# Designing a minibinder against holo-[acyl-carrier-protein] synthase

A tyrosine sits beside a phenylalanine and a valine on one helix of holo-[acyl-carrier-protein] synthase from Eggerthellaceae, forming a hydrophobic patch in an otherwise highly charged site. This enzyme was the target for a 63-residue minibinder. All structures and effects described here came from computational prediction, and real binding may differ.

Target sequence: MIKGIGVDLASISETKDAIDGDPVFERYAFTQRERSYARSRGKAEEHFAVMLALKEAVTKALAPAAGKDVFDTKDIEVLHTAAGAPFVADTPSFSAFLAAHGIESVHVSATHEGEYACGIAVAEGPADNL

Starting binder: RDYTKEEIRKFYEENKDDLPPQAKEFIEDFLSTGAKSISSKRGKQYNLLIRRIIKTVRRRQAV

Backbone model:
Amino acid sequence: MIKGIGVDLASISETKDAIDGDPVFERYAFTQRERSYARSRGKAEEHFAVMLALKEAVTKALAPAAGKDVFDTKDIEVLHTAAGAPFVADTPSFSAFLAAHGIESVHVSATHEGEYACGIAVAEGPADNL
Amino acid sequence: RDYTKEEIRKFYEENKDDLPPQAKEFIEDFLSTGAKSISSKRGKQYNLLIRRIIKTVRRRQAV
């Protein structure tokens, strides 16, 4: 059963402004694995914008089940398959959060074009007993 | 939208108990700077994430 859907747009130019200079934004928003991935490739601002859009989309997809429960943006870790497809890492903290709120899995996809990155997320879980 | 430092301080004081730890620490870091707003040169490294934190909190409060 779909428990929630999220979509988000992230500005690539605003992301560039956030990652230029002192890496305050990067340290708070991204894990070392995410930063290494984005920085090892050309156009780091596009990769960070995609990851940010995905993290926000996941947050929105989880909100119907999670209510007012909160977690940090960094706790939603975006990794990539060998083929380059994004997925959310099944870290202990994220898996515990999903289990606490009746979510079995989160599926993500993203793209970018021009100024924006777009992320979508779908949260799935058991059907309601009615 | 641009937020002044005093607007961010008010948001922080009203919501700090509901913020996740790293989001709370990030806003505290901004408040410790000399920046006048999140659109200033010093503040713009905080702009994107602070705006998204505020948006998330307000969305949860609208439920």

In the starting model, the binder's helix 2 lay against target V24, F25, Y28, D72 and K74. Helix 3 ran from the target loop around D22, past F25 and the acidic D8 and E14, to K60 and V70. Each mutant was made from the best design so far and compared with it. Residues below belong to the binder unless marked as the target's.

## 1. Q45P

Q45, in helix 3, lay against target D22 and hydrogen-bonded to the backbone of target D20 and D22. Proline raised predicted affinity, and the mutation was kept. P45 gave up the hydrogen bonds but rested against target D22 and V24. Its compact, rigid ring may fit this loop, or steady the helix near its start.

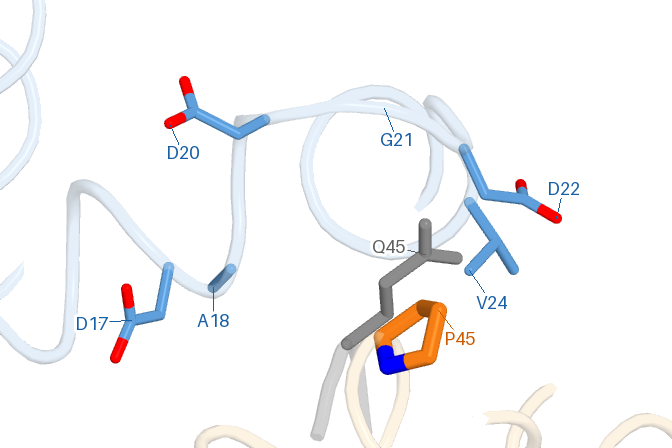
Q45P near target D20, D22 and V24, with the old side chain gray, the new one orange and target residues blue. Here and below, any dashes link polar atoms that lie close in one sampled model; the text follows the consensus of the predictions, so the two can differ.

## 2. D29R

D29, in helix 2, only grazed target V24 and Y28. With arginine there, the modelled interaction got weaker. R29 formed a salt bridge with target D22 and touched target V24, but Q22 lost contact with target K74, and R52 with target L52 and E56. The new ion pair may have drawn the binder away from better contacts.

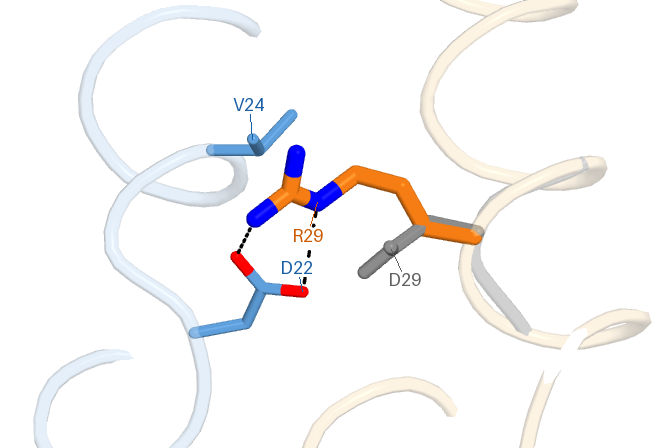
D29R with target D22 and V24, the old binder laid onto the new pose.

## 3. F26W

F26, in helix 2, rested on the hydrophobic patch of target V24, F25 and Y28. Tryptophan was predicted to impair binding severely. The mutant could not be placed on the target with confidence, so its contacts are unknown. The larger ring system may simply not fit.

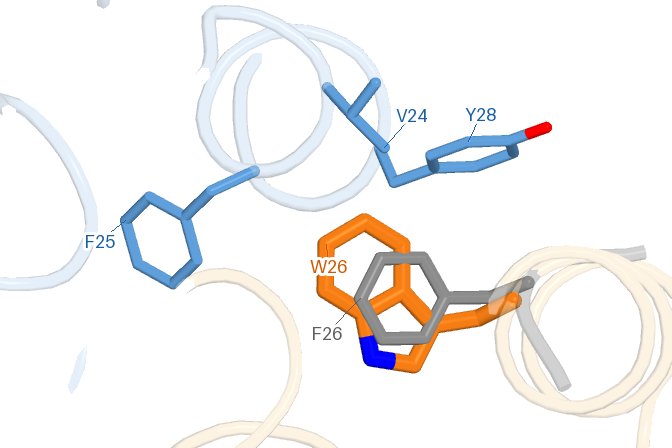
F26W beside target V24, F25 and Y28.

## 4. Q22N

Q22, in helix 2, made a backbone hydrogen bond to target D72 and lay against target D72 and K74. Predicted affinity rose sharply with asparagine, which was carried forward.

N22 kept those contacts and added a hydrogen bond to the backbone of target Y28. L49 also reached target Y28 and A29, although A23 lost its backbone bond to target D72. An amide one carbon shorter seems to suit the space, perhaps letting helix 3 settle further onto the patch.

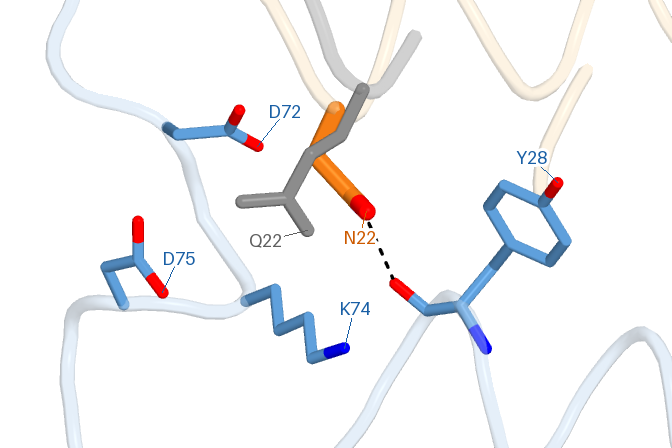
Q22N among target Y28, D72 and K74.

## 5. P45S/R60H

P45 touched target D22. R60, late in helix 3, lay against target A63, K68 and V70 and hydrogen-bonded to the backbone of target G67. Together, the mutations were expected to hurt binding.

S45 hydrogen-bonded to the backbone of target A18 and D22, and R42 gained a salt bridge with target D22. H60 stayed against target K68 and V70 but lost the backbone bond. The new polar contacts did not compensate, and neither mutation can be blamed alone.

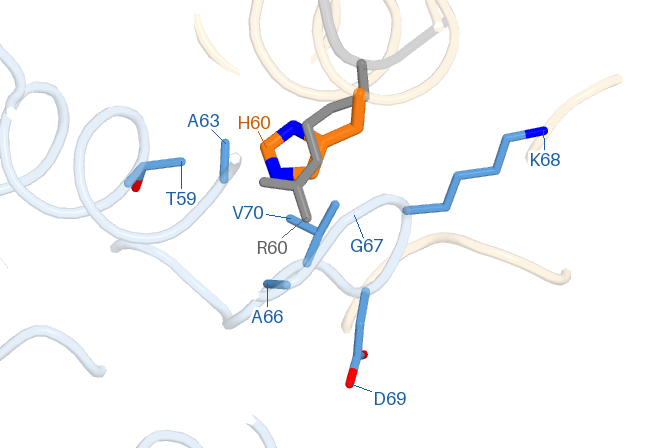
R60H near target A63, G67, K68 and V70.

## 6. K24R

K24, in helix 2, had no stable contact with the target. Arginine left predicted affinity essentially unchanged and was not adopted. It made no lasting contact either, as might be expected of a swap between basic residues away from the interface.

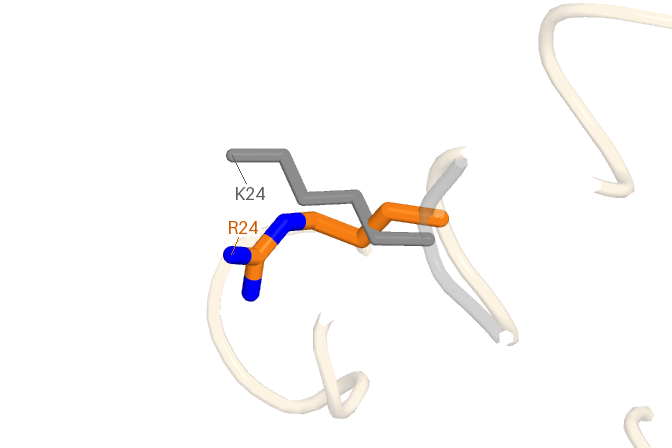
K24R, with no target residue near enough to be drawn.

## 7. N22T/P45K

N22 bridged the backbones of target Y28 and D72, while P45 touched target D22. The modelled interface deteriorated greatly in this double mutant.

T22 gained a hydrogen bond to target D72 but lost the one to target Y28. K45 formed a salt bridge with target D22, and R60 left target V70. Losing the asparagine's bond or the proline's shape could each have mattered, and this mutant did not separate them.

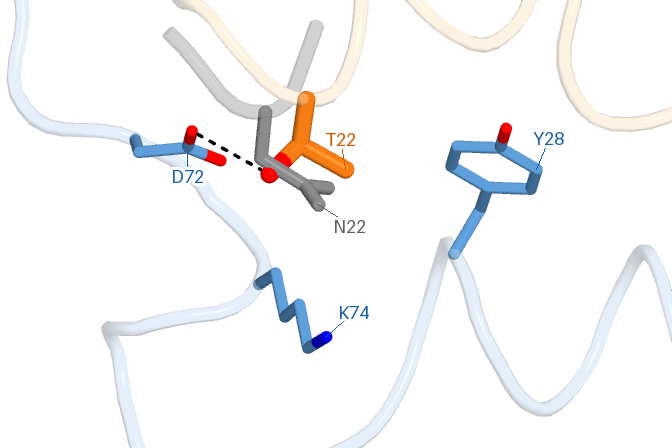
N22T with target Y28, D72 and K74.

## 8. R59E

R59, in helix 3, lay against target K60, putting like charges close together. Reversing the charge lowered predicted affinity. E59 scarcely reached the lysine, R52 lost its packing against target E56, and R60 lost target K68 and V70. The arginine's length may have supported this end of the helix, and a glutamate may also be unwelcome near target E56.

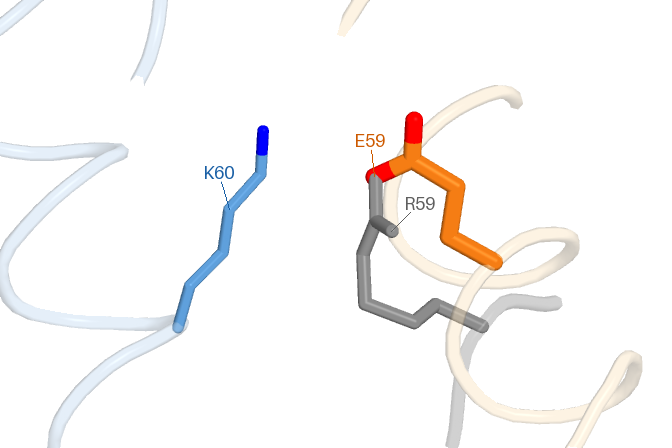
R59E beside target K60.

## 9. R60Q

R60 touched target A63, K68 and V70 and hydrogen-bonded to the backbone of target G67. Glutamine made no appreciable difference to the modelled interaction, so arginine stayed. Q60 preserved the backbone bond and the contact with target V70, which suggests that a positive charge is not required here.

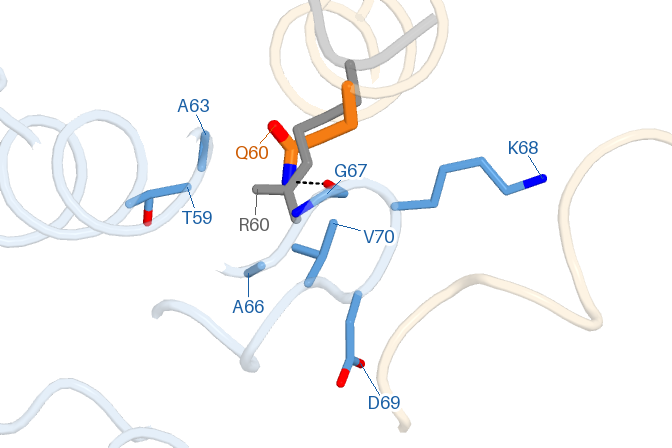
R60Q near target A63, G67, K68 and V70.

## 10. R52W

R52, in the middle of helix 3, formed salt bridges with target D8 and E56, hydrogen-bonded to the backbone of target L9 and touched target L52. Predicted affinity fell steeply with tryptophan.

W52 lay against target L52, E56 and T73 but made none of the polar interactions, and a new salt bridge from R59 to target E56 did not rescue the mutant. Hydrophobic bulk seems a poor substitute for a charged hydrogen-bond donor in this acidic region.

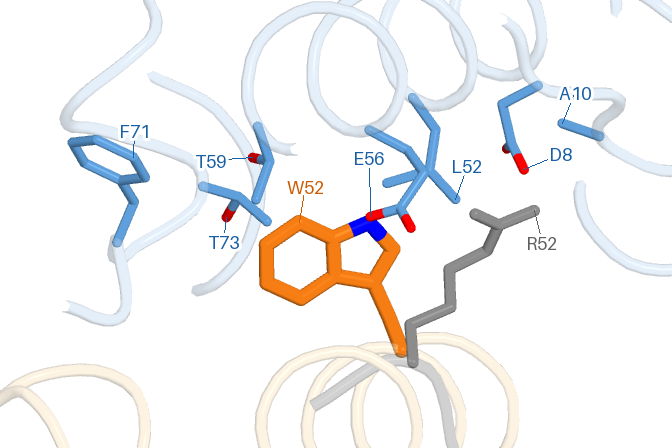
R52W among target D8, L52, E56 and T73.

## 11. Y46I/R52L

Y46, in helix 3, rested on target V24, and R52 engaged target D8, L9, L52 and E56. The pair of mutations was predicted to impair binding drastically. No reliable bound arrangement emerged. Leucine cannot make the arginine's polar interactions, but the loss of the tyrosine could have contributed too.

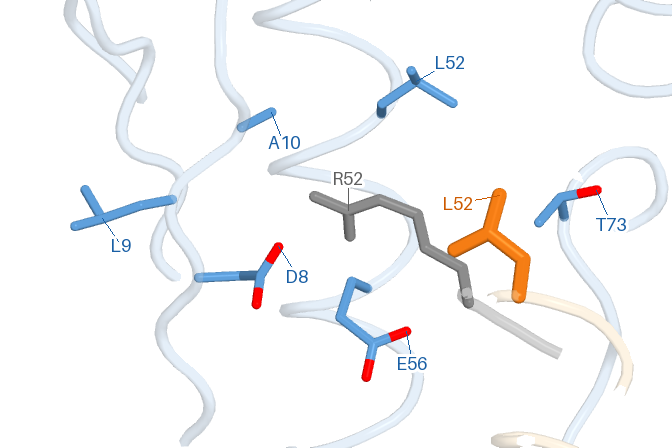
R52L near target D8, L9, L52 and E56.

## 12. E25Q/L48R

E25, in helix 2, just brushed target Y28, while L48, in helix 3, nestled against target A18, F25 and L52. The modelled interaction became far weaker, and the binder's position was uncertain. Forcing a charge into the leucine's nonpolar surroundings is the likelier cause, though neither mutation was tested alone.

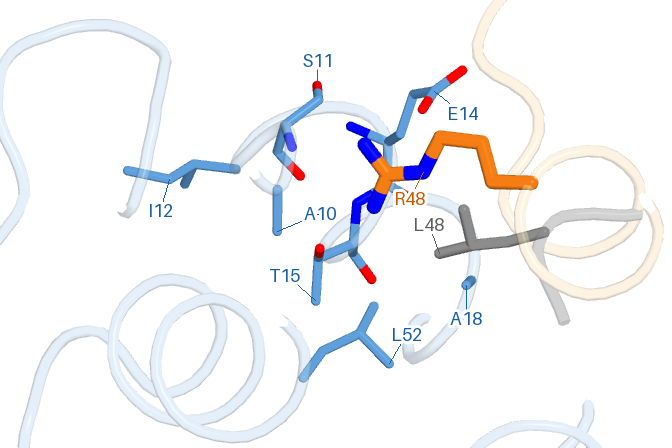
L48R near target T15, A18 and L52, the mutant laid onto the earlier design's pose.

## 13. F26G

F26 lay against target V24 and Y28. Removing its side chain left predicted affinity about level, and the mutation was not kept.

G26 hardly met target Y28, but E25 moved against that residue and D29 hydrogen-bonded to it. N22 traded its bond to the target Y28 backbone for one to target D72. Neighbors apparently made up for the missing ring, so this position tolerated less bulk much better than more.

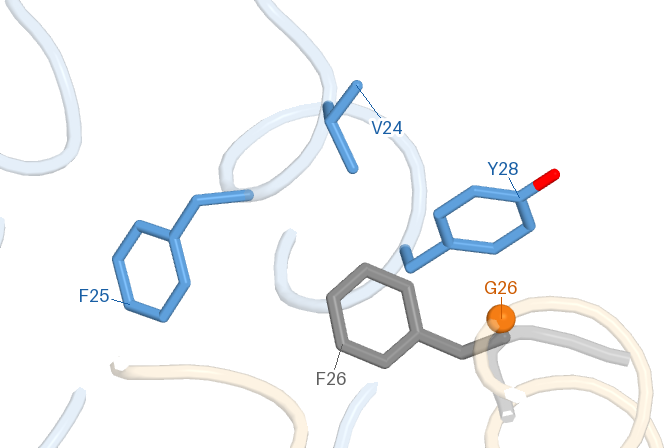
F26G beside target V24, F25 and Y28.

## 14. P45K

P45 touched target D22, and this time lysine replaced it with no other change. The mutation was expected to hurt binding badly.

K45 hydrogen-bonded to the backbone of target D20 and touched target V24. However, N22 again traded its bond to target Y28 for one to target D72, and L48 left target A18. A long, flexible side chain here may shift the whole binder. Lysine alone could thus account for the drop in mutant 7, leaving the effect of N22T unresolved.

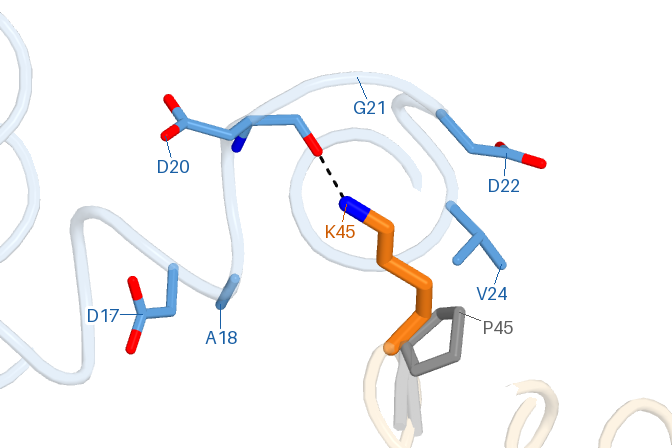
P45K near target D20, D22 and V24.

## 15. T56D/V63Q

T56, in helix 3, only skimmed target E56, T59 and V70, and the terminal V63 had no stable target contact. The modelled interface improved, and both mutations were carried forward.

The contacts do not explain the gain. D56 sat near the like-charged target E56, Q63 made no lasting contact, R52 lost its salt bridge to target E56, and R60 left target K68. Neither mutation can be credited separately.

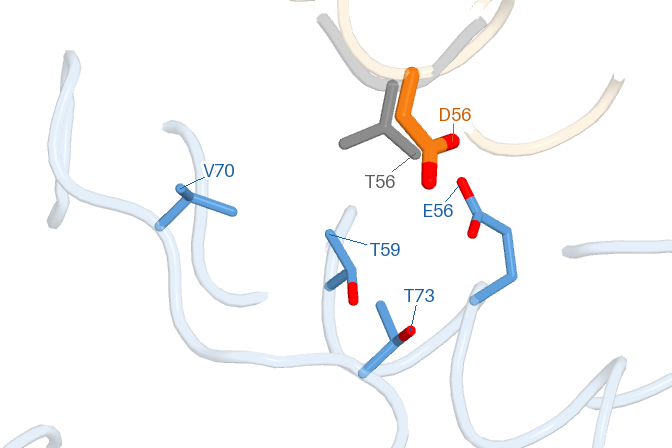
T56D near target E56, T59 and V70.

## 16. R52A

R52 still formed a salt bridge with target D8, bonded to the backbone of target L9 and touched target L52. Cutting it back to alanine caused a large fall in predicted affinity. The model gave no trustworthy placement for the mutant. Since both a small and a bulky replacement did poorly, the arginine's reach and polar interactions probably matter more than filling space.

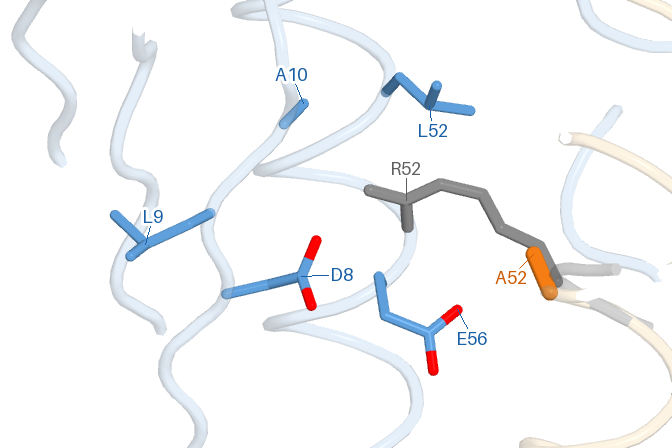
R52A near target D8, L9 and L52, the mutant laid onto the earlier design's pose.

## 17. L48I

L48 lay against target E14, A18 and F25. Its isomer, isoleucine, weakened the modelled interaction. I48 kept target E14 and F25 but exchanged target A18 for target L52, while P45 lost target D22 and L49 lost target Y28. Branching closer to the backbone may alter how the helix sits, even with hydrophobicity preserved.

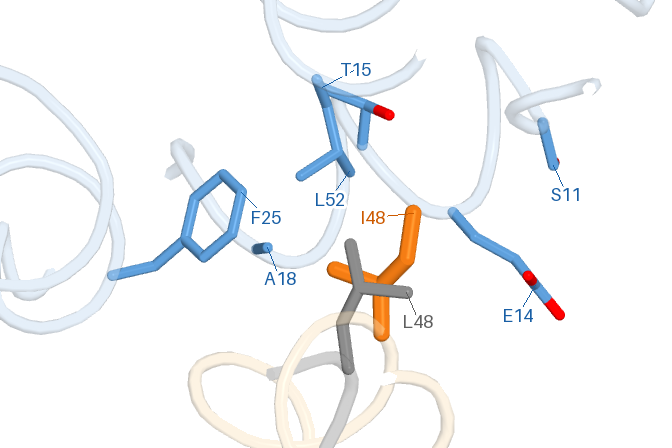
L48I among target E14, A18, F25 and L52.

## 18. F26M/L49V

F26 touched target V24 and Y28, and L49, in helix 3, spanned target F25, Y28 and A29. This combination was predicted to impair binding greatly.

M26 retained only target Y28, V49 retained only target F25, and N22 lost its bond to the target Y28 backbone. Because glycine had been tolerated at position 26, the shorter reach of V49 is the likelier culprit, but it was not isolated.

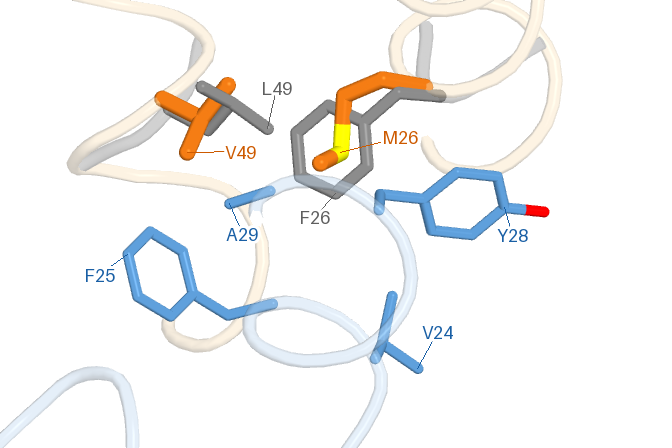
F26M/L49V against target V24, F25, Y28 and A29.

## 19. Y46I

Y46 rested on target V24. With isoleucine as the sole change, predicted affinity dropped heavily. No dependable bound structure was obtained. The tyrosine's modest contact does little to explain so large an effect, although its ring might also support the binder's own fold. This mutation could by itself account for mutant 11, which therefore says little about R52L.

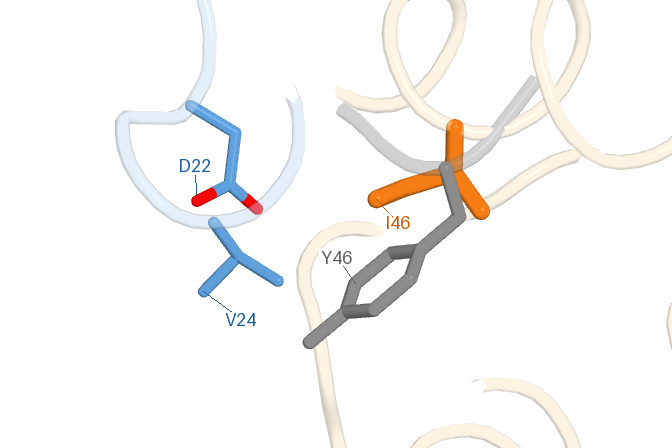
Y46I beside target D22 and V24.

## The best design

The best design came from mutant 15 and carried Q22N/Q45P/T56D/V63Q. Its predicted affinity was far higher than that of the starting binder, and its interface was modelled with confidence.

Final binder: RDYTKEEIRKFYEENKDDLPPNAKEFIEDFLSTGAKSISSKRGKPYNLLIRRIIKDVRRRQAQ

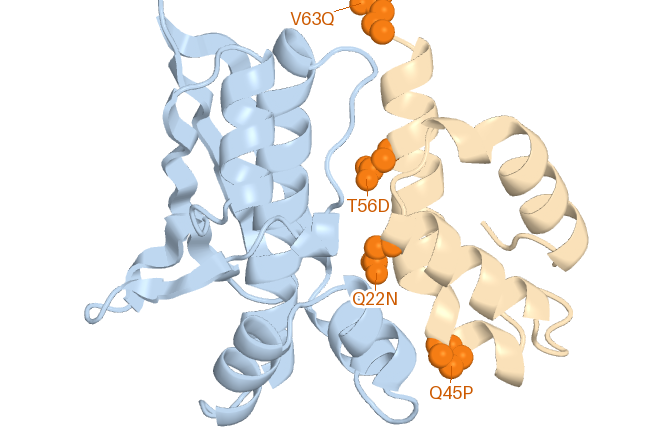
The final complex, with the target pale blue, the binder pale orange and the side chains that differ from the start as orange spheres.

## What the predictions favor for this target

The predictions favored a helix that brought nonpolar side chains to the patch around target F25 and Y28, with well-placed polar groups nearby. Position 52 needed arginine, reaching target D8 and the backbone of target L9. Position 22 did best as asparagine, linking the backbones of target Y28 and D72. Proline was preferred at 45, tyrosine at 46 and leucine at 48, and probably leucine at 49 as well.

Arginine was favored over glutamate at 59, and in the final model it formed a salt bridge with target E56. Position 60 accepted glutamine, 26 accepted glycine and 24 accepted arginine. D56 and Q63 were favored as a pair, for unclear reasons.

The changes to avoid were tryptophan at 26, tryptophan or alanine at 52, lysine at 45, isoleucine at 46 or 48 and, less certainly, a charge at 48. Target D22 was an unrewarding partner for salt bridges: every mutant that gained one there was predicted to bind more weakly.